User: What surface does this minibinder cover on its target, a bacterial capsid protein?

Target: MARGDMKVKNISVGLEKEVLNRKECEATAMTVDFTSVVKTADNGEKIVPAGTPVDKDGRPVSATPWTGAIGLLRHDVYESRPQAAVLKKAYIHTKRAQENSGLTYDAALVAALVNAGCRIVFEEAATPIVGTIPAAQS

Starting binder: SHRFRRAVREYRRRYRRLGPGSLAGMQEAFSRVVFRYDDPRLLRVRKEFYALVEAGRADERALERLFRRRQ

Expert: It covers a set of strands, a neighbouring helix and nearby loops. From the binder's second helix, Phe35 lies against target Lys89, Ala90, Tyr91 and Arg119, while Arg32 pairs with target Glu123. From its third helix, Arg46, Lys47 and Tyr50 meet the target helix carrying Val110, Val114 and Asn115. All structures and binding effects here are computed, not measured.

User: What happens in the first step, changing binder aspartate 38 to tyrosine and leucine 43 to tyrosine?

Expert: Predicted binding is greatly reduced, so the starting design remains the template, the best design so far. Binder Asp38 forms a salt bridge with target Arg119, and Leu43 rests against that same arginine. The variant has no reliable pose. Lost charge or added bulk could be responsible.

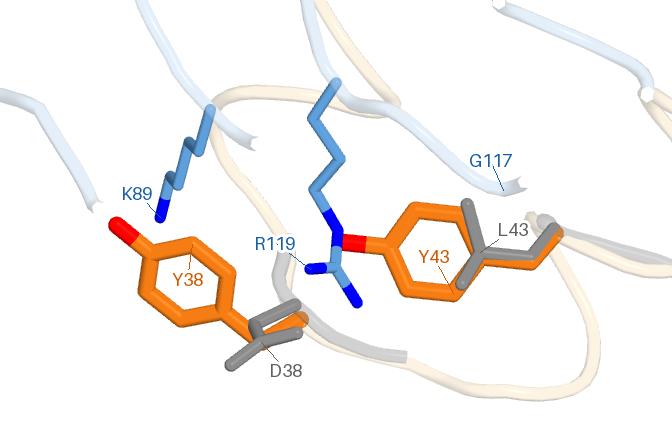
Aspartate 38 to tyrosine and leucine 43 to tyrosine on the template's pose, with old side chains gray, new ones orange, and target Lys89, Gly117 and Arg119 blue. Only one of the repeated predictions is pictured each time, with dashes for its possible hydrogen bonds; the description keeps to bonds found in a majority of the models.

User: And binder glutamate 28 to valine?

Expert: The modelled interaction gets weaker. Glu28, in the second helix, only grazes target Val130, and with valine the binder cannot be placed confidently. That marginal contact does not explain the loss.

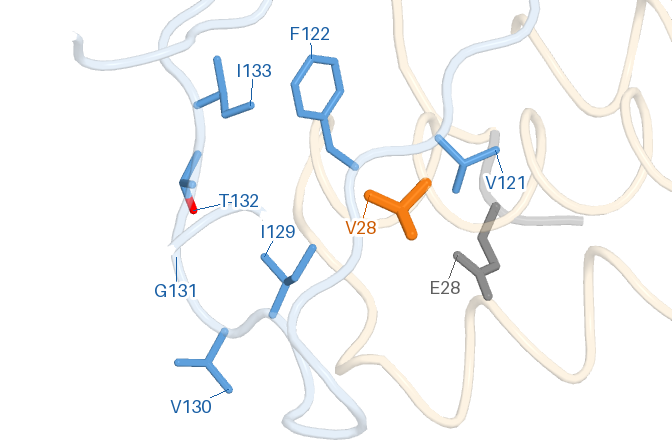
Glutamate 28 to valine, near target Val121, Phe122 and Val130.

User: What about glutamate 28 to leucine with phenylalanine 30 to leucine?

Expert: This pair is predicted to bind more tightly and becomes the template. Binder Leu28 settles against target Val130, and binder Tyr50 gains target Gly131. Position 30 makes no lasting contact before or after. Leucine may reach a nonpolar patch that the shorter valine cannot, though neither substitution is tested alone.

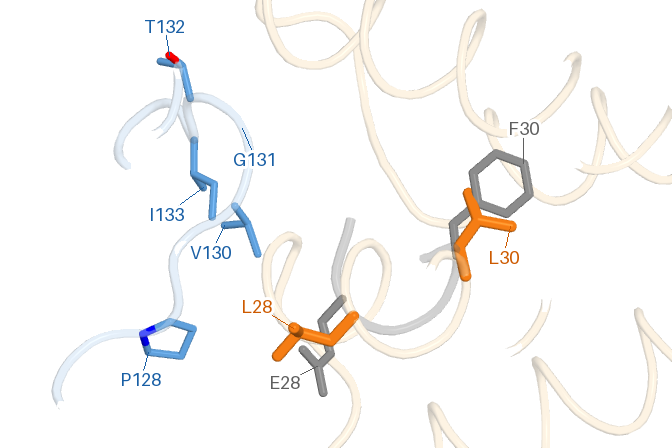
Glutamate 28 to leucine and phenylalanine 30 to leucine, with target Pro128, Val130 and Gly131.

User: In the third helix, how do arginine 46 to tryptophan and tyrosine 50 to lysine fare?

Expert: They are predicted to be strongly deleterious. In the template, Arg46 leans on target Val114 and hydrogen bonds to the Cys118 backbone, while Tyr50 covers target Val110, Val114 and Gly131. No dependable pose emerges for the variant. Lysine's charge may suit those valines poorly, or tryptophan may be too large.

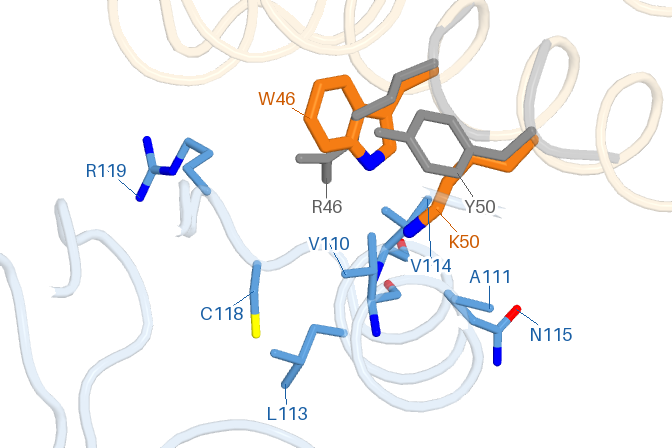
Arginine 46 to tryptophan and tyrosine 50 to lysine on the template's pose, beside target Val110, Val114 and Cys118.

User: What does lysine 47 to glutamate do?

Expert: Predicted binding falls sharply. Binder Lys47 lies along target Asn115, and with glutamate the binder's placement becomes uncertain. The substitution both shortens the side chain and reverses its charge, and either could matter.

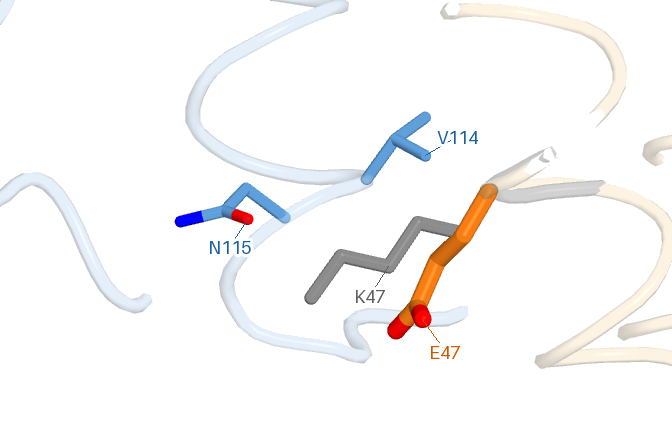
Lysine 47 to glutamate on the template's pose, with target Val114 and Asn115.

User: And phenylalanine 35 to glycine with aspartate 38 to phenylalanine?

Expert: The modelled interaction gets much weaker. Binder Phe35 contacts target Glu24, Lys89, Ala90, Tyr91 and Arg119, and its backbone hydrogen bonds to that lysine. The variant, which has no trustworthy pose, gives up both this ring and the loop charge that pairs with target Arg119. Glycine may also loosen the helix.

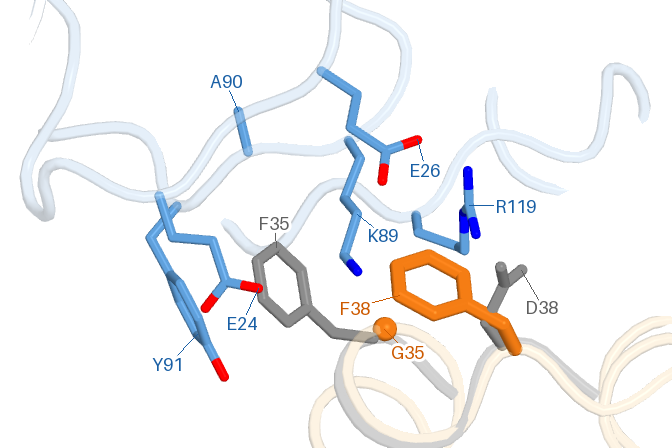
Phenylalanine 35 to glycine and aspartate 38 to phenylalanine on the template's pose, near target Lys89, Tyr91 and Arg119.

User: What comes of glutamate 10 to aspartate with arginine 46 to glutamine?

Expert: Predicted binding is greatly improved, and both substitutions enter the template. Position 10, in the first helix, has no stable target contact either way. Binder Gln46 stays against target Val114 but lacks the hydrogen bond to Cys118. The pose shifts: binder Phe35 trades target Arg119 for Val121, Leu28 leaves target Val130, and Tyr50 leaves target Gly131. A smaller, neutral residue near target Arg119 might let the binder seat better, but the contacts do not clearly explain the gain or assign it to one substitution.

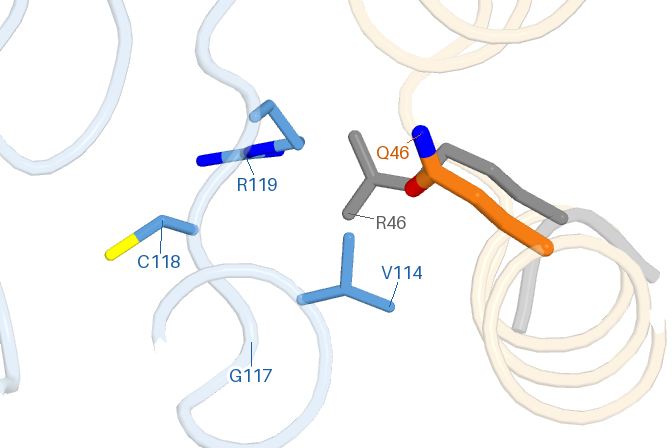
Arginine 46 to glutamine, with target Val114, Cys118 and Arg119.

User: How about phenylalanine 35 to histidine?

Expert: The variant is predicted to bind far more weakly. In a shifted pose, His35 keeps most of phenylalanine's partners, touches target Arg119 and hydrogen bonds to target Tyr91. It loses target Glu24 and the backbone hydrogen bond to Lys89. This suggests that a polar ring replaces nonpolar packing poorly here, even with a new hydrogen bond.

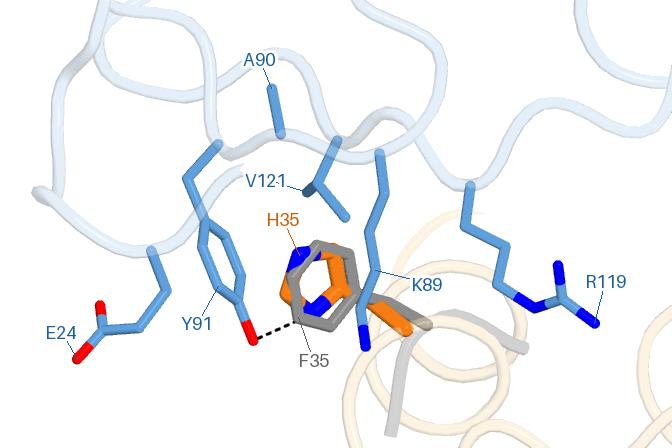
Phenylalanine 35 to histidine, among target Lys89, Ala90, Tyr91 and Val121.

User: And arginine 32 to glutamate with phenylalanine 35 to glutamine?

Expert: This step is predicted to be highly deleterious. Binder Arg32, although close to the like-charged target Arg22, touches target Val121 and forms a salt bridge with Glu123. The variant cannot be positioned reliably. Glutamate might repel target Glu123, while glutamine removes the ring beside target Tyr91.

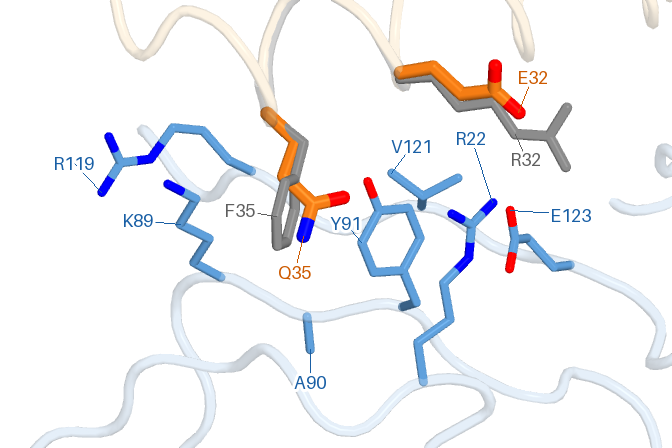
Arginine 32 to glutamate and phenylalanine 35 to glutamine on the template's pose, with target Arg22, Tyr91 and Glu123.

User: What about phenylalanine 35 to tryptophan with glutamine 46 to isoleucine?

Expert: Predicted binding is much reduced. The template holds Phe35 against the target strands and Gln46 against target Val114, whereas the variant finds no convincing arrangement. Tryptophan may overfill its site, or branched isoleucine may fit badly.

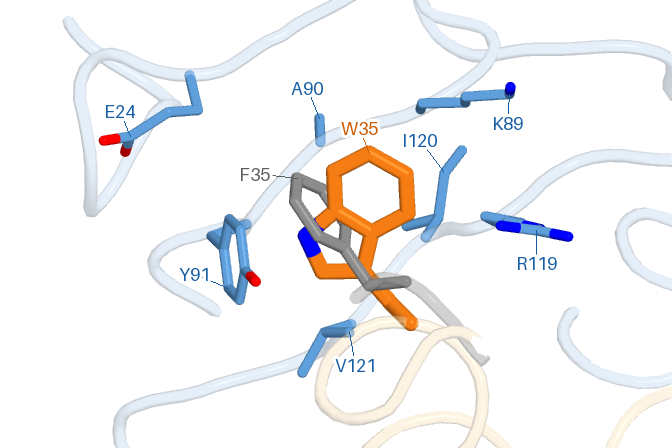
Phenylalanine 35 to tryptophan, near target Lys89, Tyr91 and Val121.

User: What does glutamate 54 to leucine do?

Expert: The modelled interaction gets much stronger, making this the template. Glu54, in the third helix, only brushes target Ala111, but Leu54 rests on target Ala107 and Ala108. Binder Leu23 also gains target Val130, and Tyr50 gains target Ala111. Alanines offer a carboxylate no charged partner, so a nonpolar side chain probably suits them better.

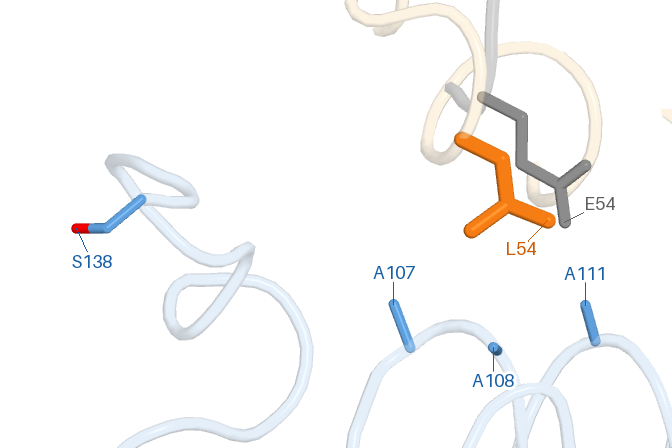
Glutamate 54 to leucine, beside target Ala107, Ala108 and Ala111.

User: And leucine 28 to arginine with arginine 36 to glutamate?

Expert: That design is predicted to bind more weakly. Binder Leu28 lightly touches target Val121, Phe122 and Glu123, while Arg28 holds no lasting contact. Position 36 goes from no regular partner to skimming target Tyr91. Such faint contacts leave the cause unclear.

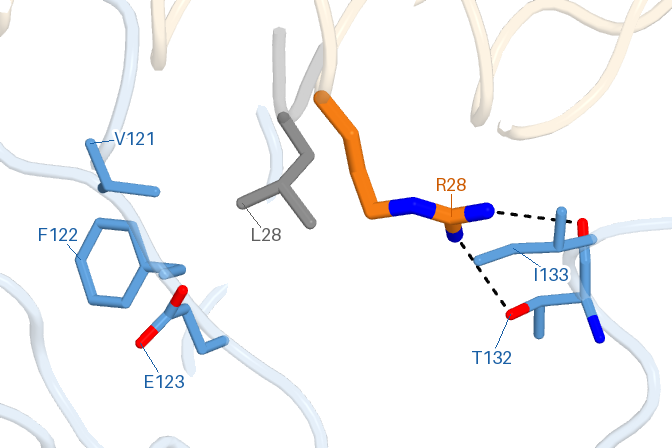
Leucine 28 to arginine, with target Val121, Phe122 and Glu123.

User: How does serine 31 to alanine fare?

Expert: It is predicted to be neutral, and the template keeps serine. Both residues sit against target Val121, so the hydroxyl seems dispensable. Binder Leu23 loses target Val130 and Arg32 loses target Val121, without evident cost.

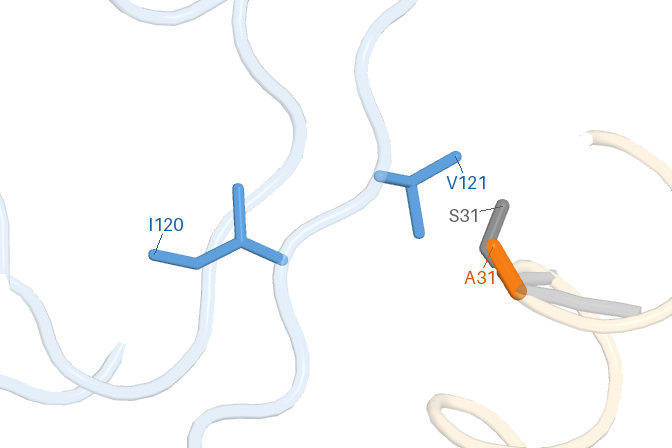
Serine 31 to alanine, next to target Ile120 and Val121.

User: What about phenylalanine 35 to leucine with leucine 43 to glutamine?

Expert: Predicted binding is essentially unchanged, and neither is carried forward. Binder Leu35 retains target Ala90, Tyr91 and Val121 and adds Arg119, but loses Glu24 and Lys89. Binder Gln43 replaces glancing contacts with a hydrogen bond to the backbone of target Gly117, and Arg32 gains packing against target Glu123. Leucine may preserve enough nonpolar contact at 35, although Gln43 could be offsetting a loss.

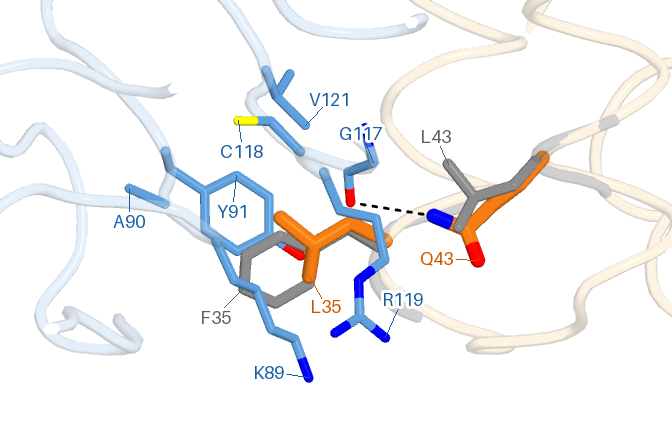
Phenylalanine 35 to leucine and leucine 43 to glutamine, with target Tyr91, Gly117 and Val121.

User: And glycine 56 to arginine?

Expert: The modelled interaction stays about the same, so the template stands. Neither residue engages the target steadily from this binder loop, which probably explains the tolerance.

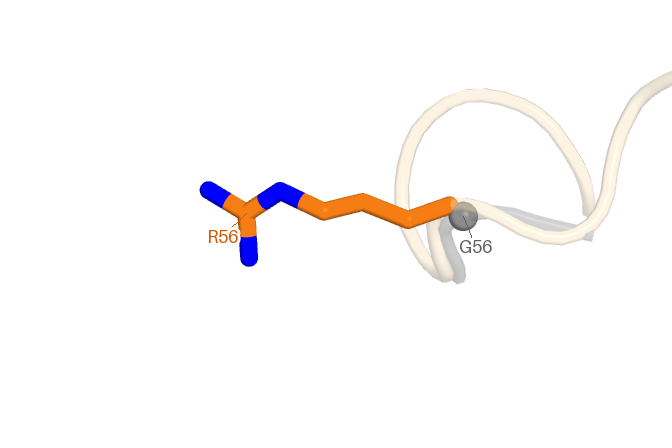
Glycine 56 to arginine, with no target residue near enough to draw.

User: What follows from valine 34 to aspartate with phenylalanine 35 to aspartate?

Expert: Predicted binding drops steeply. The binder adopts a different pose, in which Asp34 lacks valine's contact with target Arg119 and Asp35 forms a salt bridge to that arginine. The new charge pair apparently cannot repay the nonpolar packing lost across the target strands.

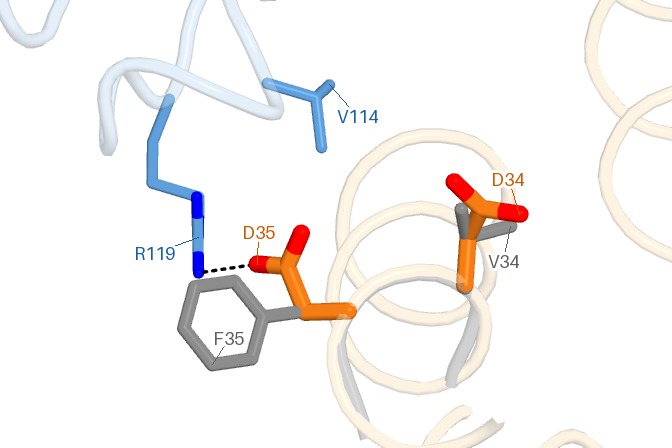
Valine 34 to aspartate and phenylalanine 35 to aspartate, with the template laid onto the new pose near target Val114 and Arg119.

User: How about leucine 54 to tyrosine?

Expert: The substitution is predicted to be deleterious. Binder Tyr54 keeps target Ala108 and reaches Ile133, but gives up Ala107. Leucine may fit the two alanines more snugly than a long ring with a polar tip.

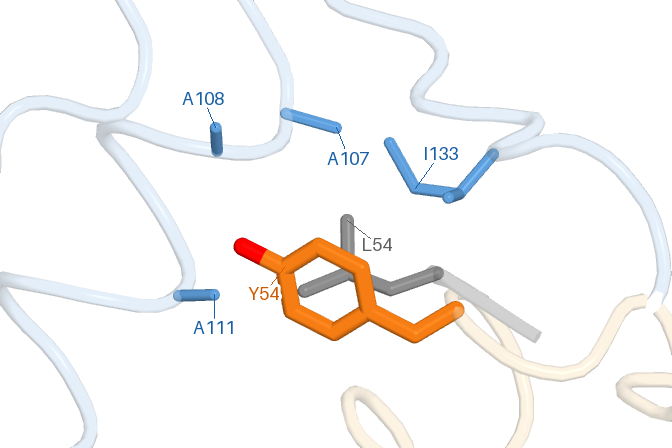
Leucine 54 to tyrosine, with target Ala107, Ala108 and Ile133.

User: And lysine 47 to glutamine?

Expert: The variant is predicted to bind much more weakly. Binder Lys47 rests on target Asn115, while glutamine leaves the pose unresolved. Since neutral glutamine and acidic glutamate both fare badly, lysine's positive charge or longer hydrocarbon stem probably matters, though this contact alone hardly explains so large an effect.

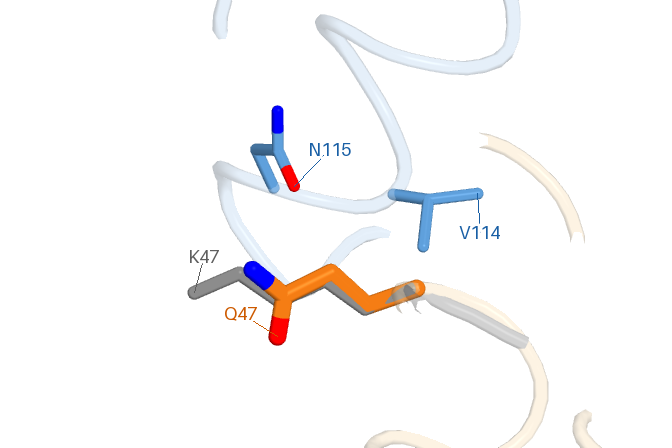
Lysine 47 to glutamine on the template's pose, beside target Val114 and Asn115.

User: Which design comes out best overall?

Expert: The one carrying glutamate 10 to aspartate, glutamate 28 to leucine, phenylalanine 30 to leucine, arginine 46 to glutamine and glutamate 54 to leucine. It is predicted to bind far more tightly than the start, with a confidently modelled interface.

Final binder: SHRFRRAVRDYRRRYRRLGPGSLAGMQLALSRVVFRYDDPRLLRVQKEFYALVLAGRADERALERLFRRRQ

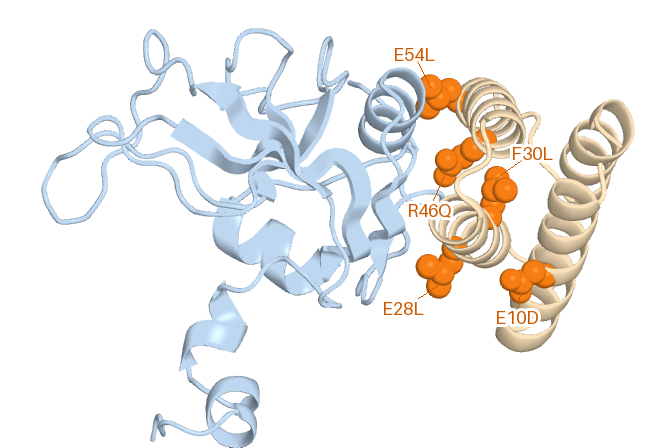
The whole final complex, with the target pale blue, the binder pale orange and side chains that differ from the start as orange spheres.

User: So what does this target want from a binder?

Expert: The predictions favor nonpolar side chains on two patches. Binder position 35 wants phenylalanine over target Ala90, Tyr91 and Val121, with leucine tolerated alongside Gln43. Position 54 prefers leucine to glutamate or tyrosine against target Ala107 and Ala108.

Along the target helix, they favor binder Lys47 at target Asn115. On the less certain evidence of paired substitutions, they also favor binder Gln46 and Tyr50, and keeping the salt bridges from binder Arg32 to target Glu123 and from binder Asp38 to target Arg119.

They argue against histidine at 35 and against glutamate or glutamine at 47. Designs with glycine, glutamine, aspartate or tryptophan at 35 also fare badly, though each carries a second substitution. On this surface, a new hydrogen bond or salt bridge is not expected to make up for losing well-fitted nonpolar packing.